The target is a Rieske domain-containing protein from Verrucomicrobiota.

Target sequence: MMTKKLEMKMAEIFLKVADINELQEGRGIQKVVNNREIGLFCEDGQVFAIDGECPHVGGPLGEGFVEEGKVYCPLHGWPFDLKTGKCLTNSRAKVECFSTKVKDGEVFISLSE

Starting minibinder sequence: MSELEREIERLLEELYERLPPEGRKYVNFLTMEFMYYAKRGDEEKLRELAETLREFKKTYDAERIRAYIRSMPPKEAVRMHKAHNEEEARQ

Backbone model:
């Protein structure tokens, strides 16, 4: 019992957050998962999940525009790398990235800290 | 600045003041779009934008504005964002 609980606590827990059909190339969607804003994106058949709150003024990154592996916040256009979460116009700005899985047309993410 | 451009500025100010708080953030995008077309002298796009803003004023519906922004071709939206970022860096 104790060992199993510790193993579950150390293992990534994936939560279903969307169907793949909700994702469109060049755009994202914004979801609330466990009281966190999450941006979900699809580019070249790969799904990305990042913190959905732009650190600038709180713009919804999941409603941003995607080009060449970056999402542009819809409010002021700060670009964030989808793989690293780093802002390309402000080296001190970064958003958290989350692991993703796609199974049977469903998108899962892990919010492990 | 033209009469059309002054009209667009007034429309944007009214939208900002009258929209619910959750919709005001989208006025930032519309302002960037206006500046993008104005700097390029694109009168056709400016007239289209003015018509769009007049429609938004009929209801002050934040969801209609969000839908408009999300319907924009991504490459066009990115070009506008890149131009905006360059202007911010110069200032």
């Amino acid at each position: 019992m104790m060992t199993k609980k510790l193993e579950m606590k150390m293992a990534e827990i994936f939560l279903k957050v969307a169907d793949i059909n909700e994702l469109q190339e060049g755009r994202g969607i914004q979801k609330v998962v466990n009281n966190r804003e999450i941006g979900l994106f699809c580019e070249d058949g790969q799904v990305f999940a990042i913190d959905g709150e732009c650190p600038h003024v709180g713009g919804p990154l999941g409603e941003g525009f995607v080009e060449e592996g970056k999402v542009y916040c819809p409010l002021h256009g700060w670009p964030f790398d989808l793989k690293t979460g780093k802002c390309l116009t402000n080296s001190r700005a970064k958003v958290e990235c989350f692991s993703t899985k796609v199974k049977d047309g469903e998108v899962f993410i892990s919010l492990s800290e | 600045m033209s009469e059309l451009e002054r009209e667009i500025e007034r429309l944007l100010e009214e939208l900002y003041e009258r929209l619910p708080p959750e919709g005001r953030k989208y006025v930032n995008f519309l302002t960037m779009e206006f500046m993008y077309y104005a700097k390029r002298g694109d009168e056709e796009k400016l007239r289209e934008l003015a018509e769009t803003l007049r429609e938004f004023k009929k209801t002050y519906d934040a969801e209609r504005i969000r839908a408009y922004i999300r319907s924009m071709p991504p490459k066009e939206a990115v070009r506008m964002h890149k131009a905006h970022n360059e202007e911010e860096a110069r200032q």

All structures and effects on binding described here come from computational prediction, not from experiment.

The first mutant, V78D/H81M, has the starting design as its parent, the best design so far. Binder Val78 rests against target Glu67 and Tyr72, and binder His81 against target Tyr72 and Gly77. Set against the parent, the mutant's predicted binding is far inferior. No reliable complex emerges. Placing an aspartate beside Glu67 may cause charge repulsion, although this mutant cannot separate the two mutations.

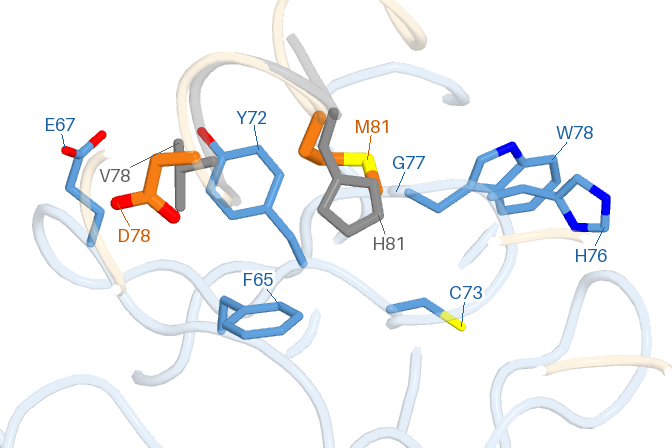
V78D/H81M is laid onto the parent's pose, with old side chains in gray, new ones in orange and target residues, including Glu67 and Tyr72, in blue. Only one of the repeated predictions is pictured each time, with dashes for its possible hydrogen bonds; some don't hold up in repeat predictions, and the text doesn't count them.

K58E reverses a charge in binder helix 3, where Lys58 has no lasting contact with the target. With this swap, the design is expected to bind much like the parent, which is retained. Glu58 also stays out of the interface, probably explaining the indifference.

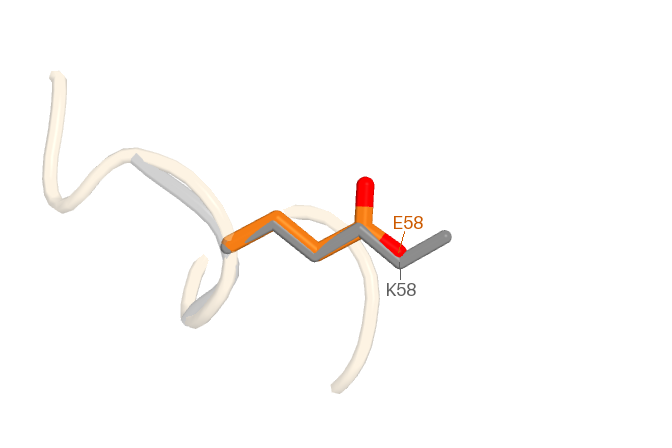
K58E is shown with the parent laid onto the new pose and no target residue close enough to draw.

R70W replaces an arginine in binder helix 4 that makes backbone hydrogen bonds with target Arg27 and Gly28. In silico, affinity declines sharply. The binder no longer has a well-defined placement, perhaps because a rigid indole cannot lie along this target loop as a flexible arginine does.

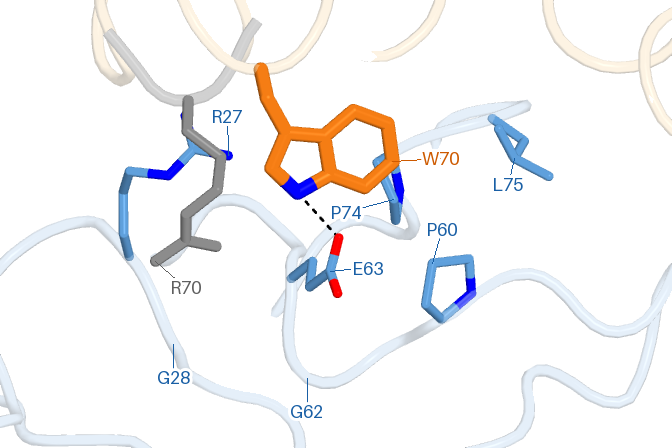
R70W is shown near target Arg27, Gly28 and Glu63.

In K25M/N85G, the binder gives up Lys25, which leans on target Leu75, and Asn85, which hydrogen-bonds to the backbone of target Gly77. It is now predicted to bind much less readily, and its position becomes uncertain. Glycine lacks the amide side chain and may loosen helix 5, but the lost lysine could also matter.

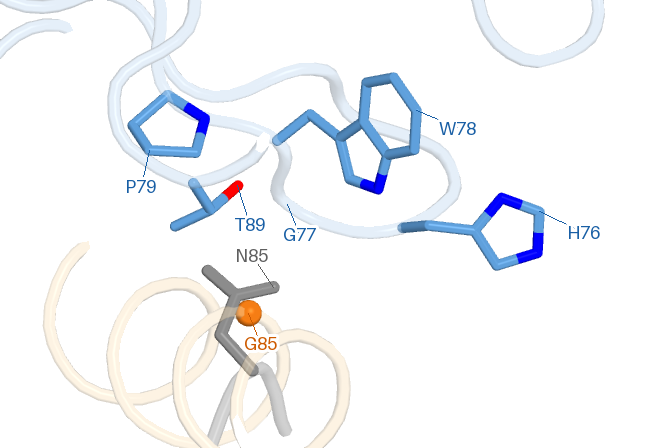
N85G is shown near target Gly77 and Thr89.

A77Y enlarges binder Ala77, a helix 5 residue lying against target Phe65. The computed result is a large loss of binding relative to the parent. No trustworthy arrangement is found, suggesting that the space beside Phe65 admits a methyl group but not a ring.

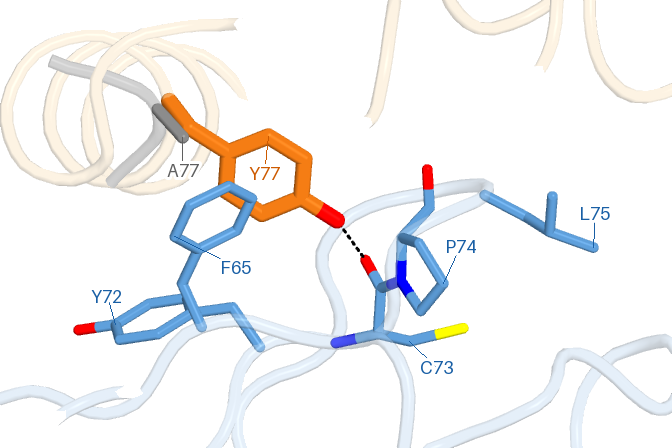
A77Y is shown with target Phe65, Tyr72 and Pro74.

K82H alters binder Lys82, which forms a salt bridge with target Glu67 and lies along target Tyr72. Compared with the parent, modelled binding is far poorer. The new contacts cannot be assigned, but histidine, shorter and mostly neutral, is unlikely to reproduce the ion pair.

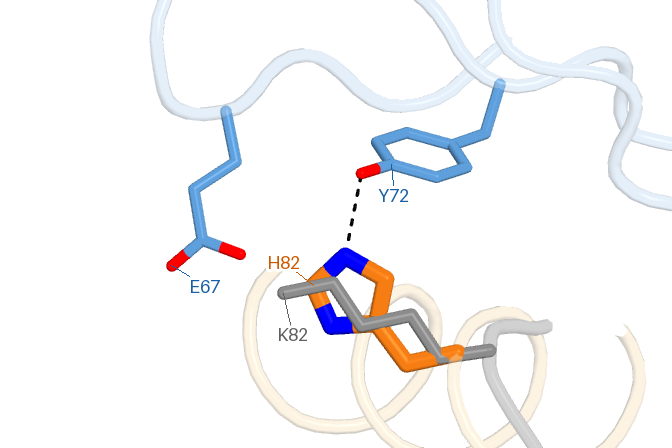
K82H is shown beside target Glu67 and Tyr72.

F29Q/A77M changes binder Phe29, which grazes target Phe65, Pro74 and Leu75, and binder Ala77, which also meets Phe65. These swaps give a much weaker predicted binder with no settled docking geometry. Methionine may crowd Phe65, glutamine may suit the nonpolar patch poorly, or both.

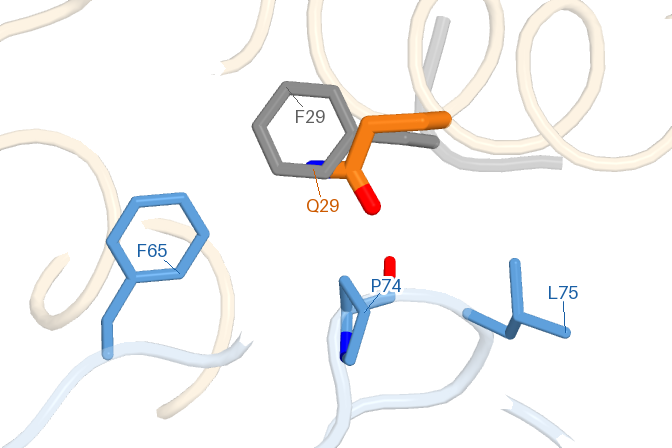
F29Q is shown with target Phe65, Pro74 and Leu75.

R66G removes the side chain of binder Arg66, which lies against target Glu63 and forms a salt bridge with it. Computed affinity falls steeply, and no convincing complex remains. The likely costs are the missing charge pair and a more flexible helix 4.

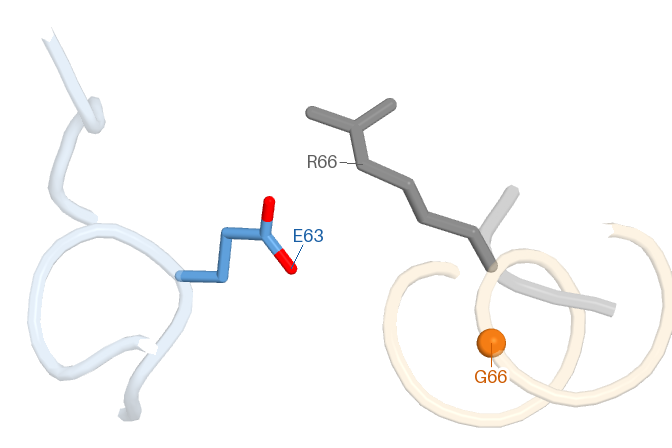
R66G is shown opposite target Glu63.

R70Y/K75H replaces binder Arg70, the partner of target Arg27 and Gly28, and binder Lys75, which has no regular partner. The mutant is predicted to bind far less readily and cannot be placed with confidence. The resemblance to R70W suggests that a ring fits poorly at position 70, though K75H is not tested separately.

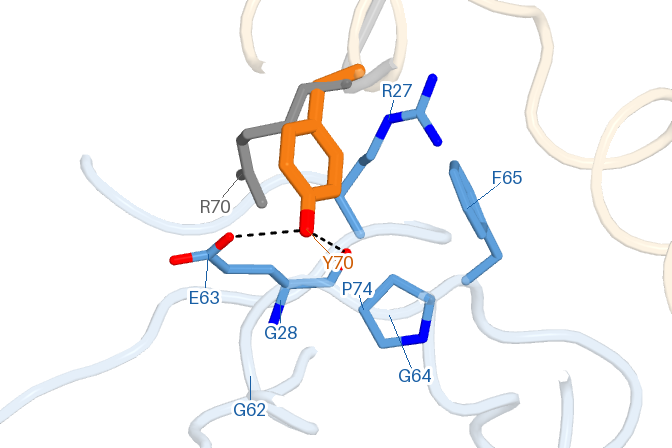
R70Y is shown near target Arg27, Gly28 and Glu63.

H81M alone changes the binder histidine that touches target Tyr72 and Gly77. The predicted result is a large gain in binding, and this mutant becomes the parent. Met81 keeps those contacts and also reaches target Phe65 and Pro74, while binder Met32 now meets target His76. A flexible, nonpolar side chain probably fills this hydrophobic patch better than a polar ring. The result also points to V78D as the liability in the first mutant.

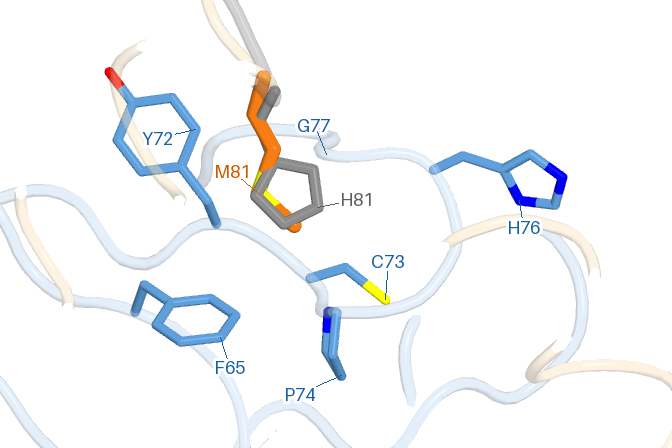
H81M is shown among target Phe65, Tyr72, Pro74 and Gly77.

Y26N/R66K alters binder Tyr26, which in the new parent rests on target Leu75, and binder Arg66, paired with target Glu63. Against this parent, predicted binding is inferior. Asn26 only brushes Leu75, and Lys66 keeps the salt bridge without arginine's packing. Preserving the charge pair is apparently not enough when the side chains cover less surface.

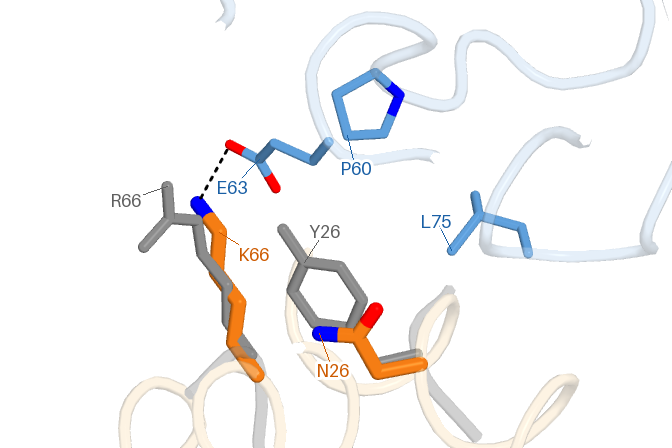
Y26N/R66K is shown with target Pro60, Glu63 and Leu75.

N28S/M32F lies in binder helix 2. Asn28 touches target Leu75 and His76 and hydrogen-bonds to the latter, which Met32 also contacts. The swaps leave a weaker binder in the prediction. Ser28 bonds instead to the Leu75 backbone, Phe32 still meets His76, and binder Met81 loses touch with target Phe65. A small shift of the binder may thus disturb packing elsewhere.

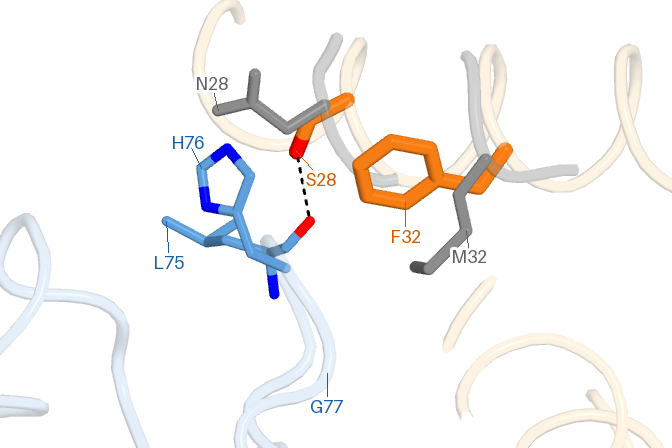
N28S/M32F is shown beside target Leu75, His76 and Gly77.

I69Y/A77I enlarges binder Ile69 and Ala77, both seated against target Phe65. In silico, affinity drops far below the parent's, with no dependable bound structure. Crowding around Phe65 is a plausible cause, consistent with the other mutants that add bulk at position 77.

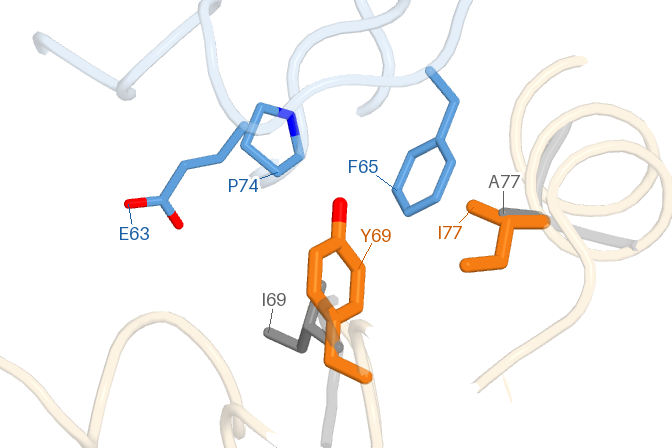
I69Y/A77I is shown with target Glu63, Phe65 and Pro74.

N28H/N85G replaces binder Asn28, at target Leu75 and His76, and binder Asn85, which bonds to the target Gly77 backbone and in this parent touches target Thr89. The mutant is expected to bind less readily. His28 preserves the packing and hydrogen bond, whereas Gly85 holds nothing. Position 85 is therefore the likelier cause, though it is not isolated.

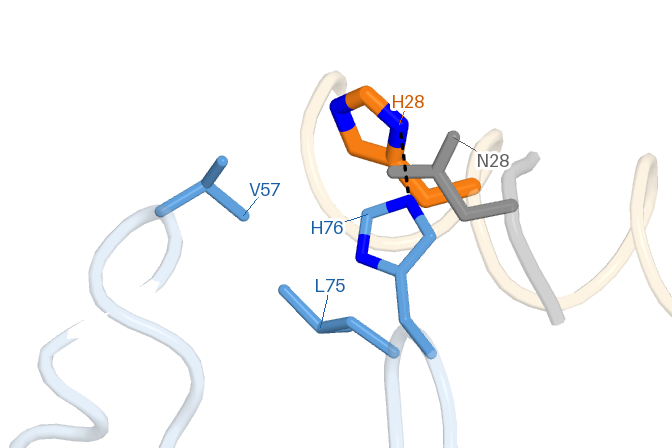
N28H is shown near target Val57, Leu75 and His76.

E76L/N85E changes binder Glu76, which makes no persistent contact, and again binder Asn85, at target Gly77 and Thr89. Modelled binding shows a heavy loss. Glu85 lacks the hydrogen bond and only skims Thr89, and binder Met32 parts from target His76. Unlike an amide, a carboxylate cannot donate a hydrogen bond to a backbone carbonyl, which may account for part of the loss.

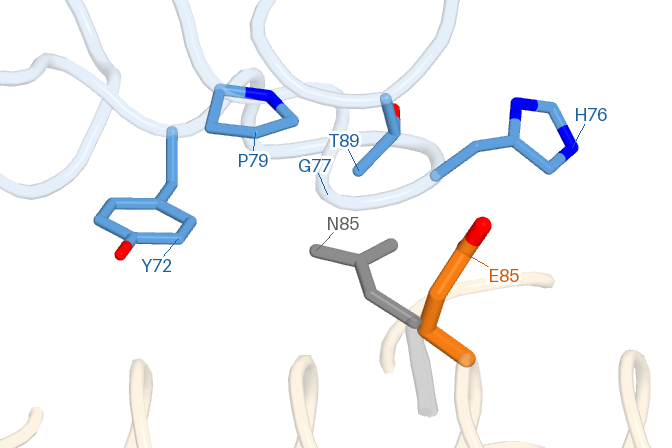
N85E is shown with target His76, Gly77 and Thr89.

I69V/P73W shortens binder Ile69, on target Phe65, and replaces binder Pro73, a loop residue in faint contact with target Arg27. Beside the parent, its predicted binding is far inferior. Val69 scarcely reaches Phe65, Trp73 finds no stable partner, and binder Met72 loses its backbone hydrogen bond with Arg27. Thinner packing could be responsible, as could reshaping of the loop once its proline is gone.

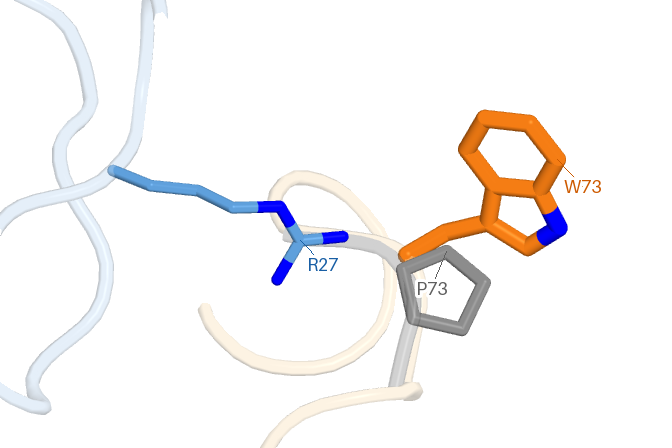
P73W is shown near target Arg27.

K25F/R70H substitutes binder Lys25, on target Leu75, and binder Arg70, which bonds with target Arg27 and Gly28 and here also touches Glu63. The design ends up a much weaker predicted binder. Phe25 spreads over target Gly59, Pro60 and Leu75, while His70 rests on Arg27 and bonds to Glu63. At target His76, binder His84 gains packing and binder Asn28 loses it. The added contacts seemingly fail to offset those lost, notably the backbone hydrogen bonds at position 70.

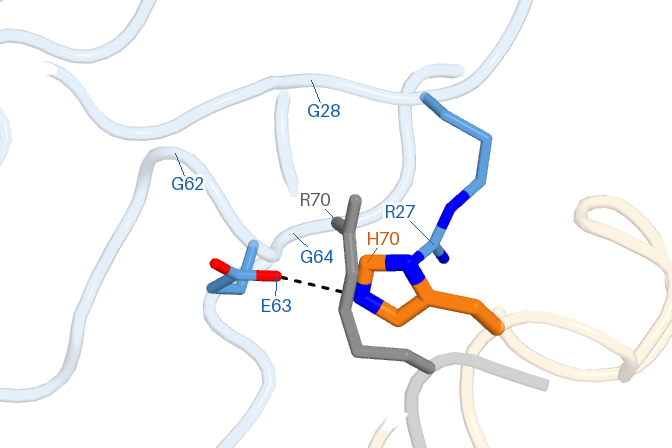
R70H is shown with target Arg27, Gly28 and Glu63.

F56L/E88M changes binder Phe56 in helix 3 and Glu88 in helix 5, neither in sustained contact with the target. Computed affinity improves, and the mutant becomes the parent. Neither new residue engages the target, and binder Arg66 loses its packing against target Glu63, so the contacts do not explain the gain.

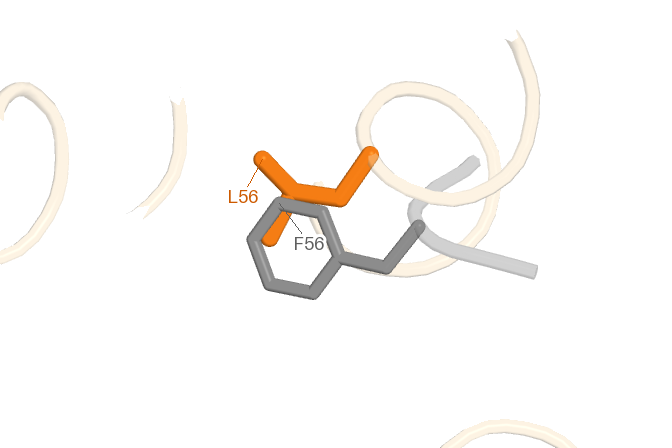
F56L is shown with no target residue near enough to draw.

Y16K/R64K replaces binder Tyr16 in helix 1 and Arg64 in helix 4, both without a consistent target partner. The mutant is predicted to bind more readily, and both mutations are kept. The lysines also lie outside the interface, leaving no direct explanation.

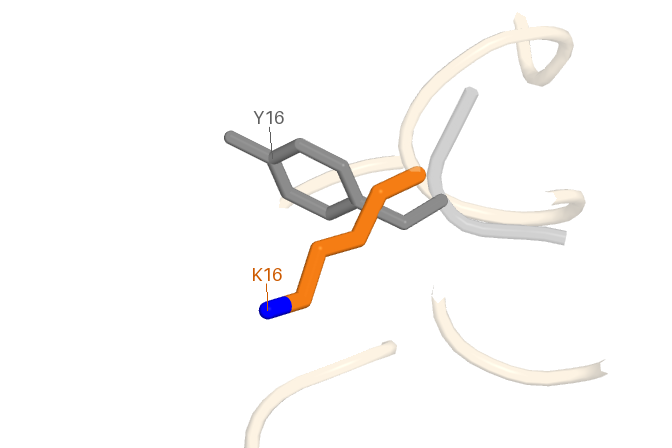
Y16K is shown without target residues, none being close by.

This last mutant is the best design overall. It carries Y16K/F56L/R64K/H81M/E88M and is predicted to bind far better than the starting design, through a confidently modelled interface.

Final sequence: MSELEREIERLLEELKERLPPEGRKYVNFLTMEFMYYAKRGDEEKLRELAETLRELKKTYDAEKIRAYIRSMPPKEAVRMMKAHNEEMARQ

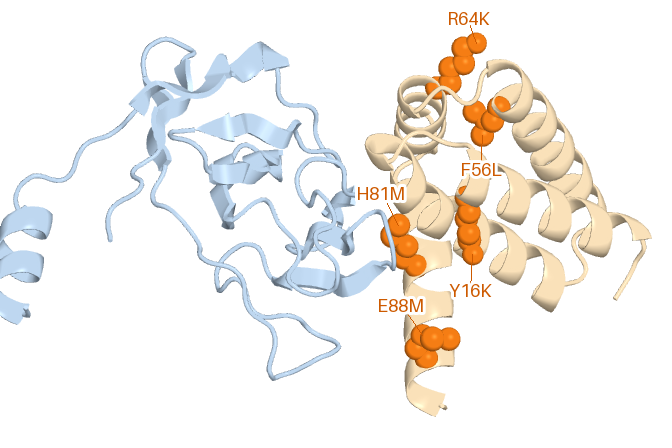
The final complex is shown with the target in pale blue, the binder in pale orange and the mutated side chains as orange spheres.

For this target, the predictions favor a closely fitted nonpolar surface over its Phe65, Tyr72 and Pro74. Methionine at binder position 81 is the only improvement traced to a single mutation. Around it, binder Phe29, Ile69, Pro74 and a small Ala77 meet target Phe65, while binder Val78 covers target Glu67 and Tyr72. In binder helix 2, Lys25, Tyr26, Asn28 and Met32 hold the target's Leu75–His76 loop through packing and an amide hydrogen bond.

They also favor specific polar partners: binder Arg66 and Lys82 supply long, positive side chains for target Glu63 and Glu67, respectively; binder Arg70 and Met72 make backbone hydrogen bonds with target Arg27; and binder Asn85 offers an amide to the backbone of target Gly77.

Single mutations in the binder argue against bulky rings at 70 and 77, glycine at 66 and histidine at 82. Paired mutations caution, less firmly, against an acid at 78, glycine or glutamate at 85, resizing Ile69, shrinking Tyr26 and replacing Pro73. Changes away from the interface can also raise predicted affinity, although the contacts give no rule for choosing them.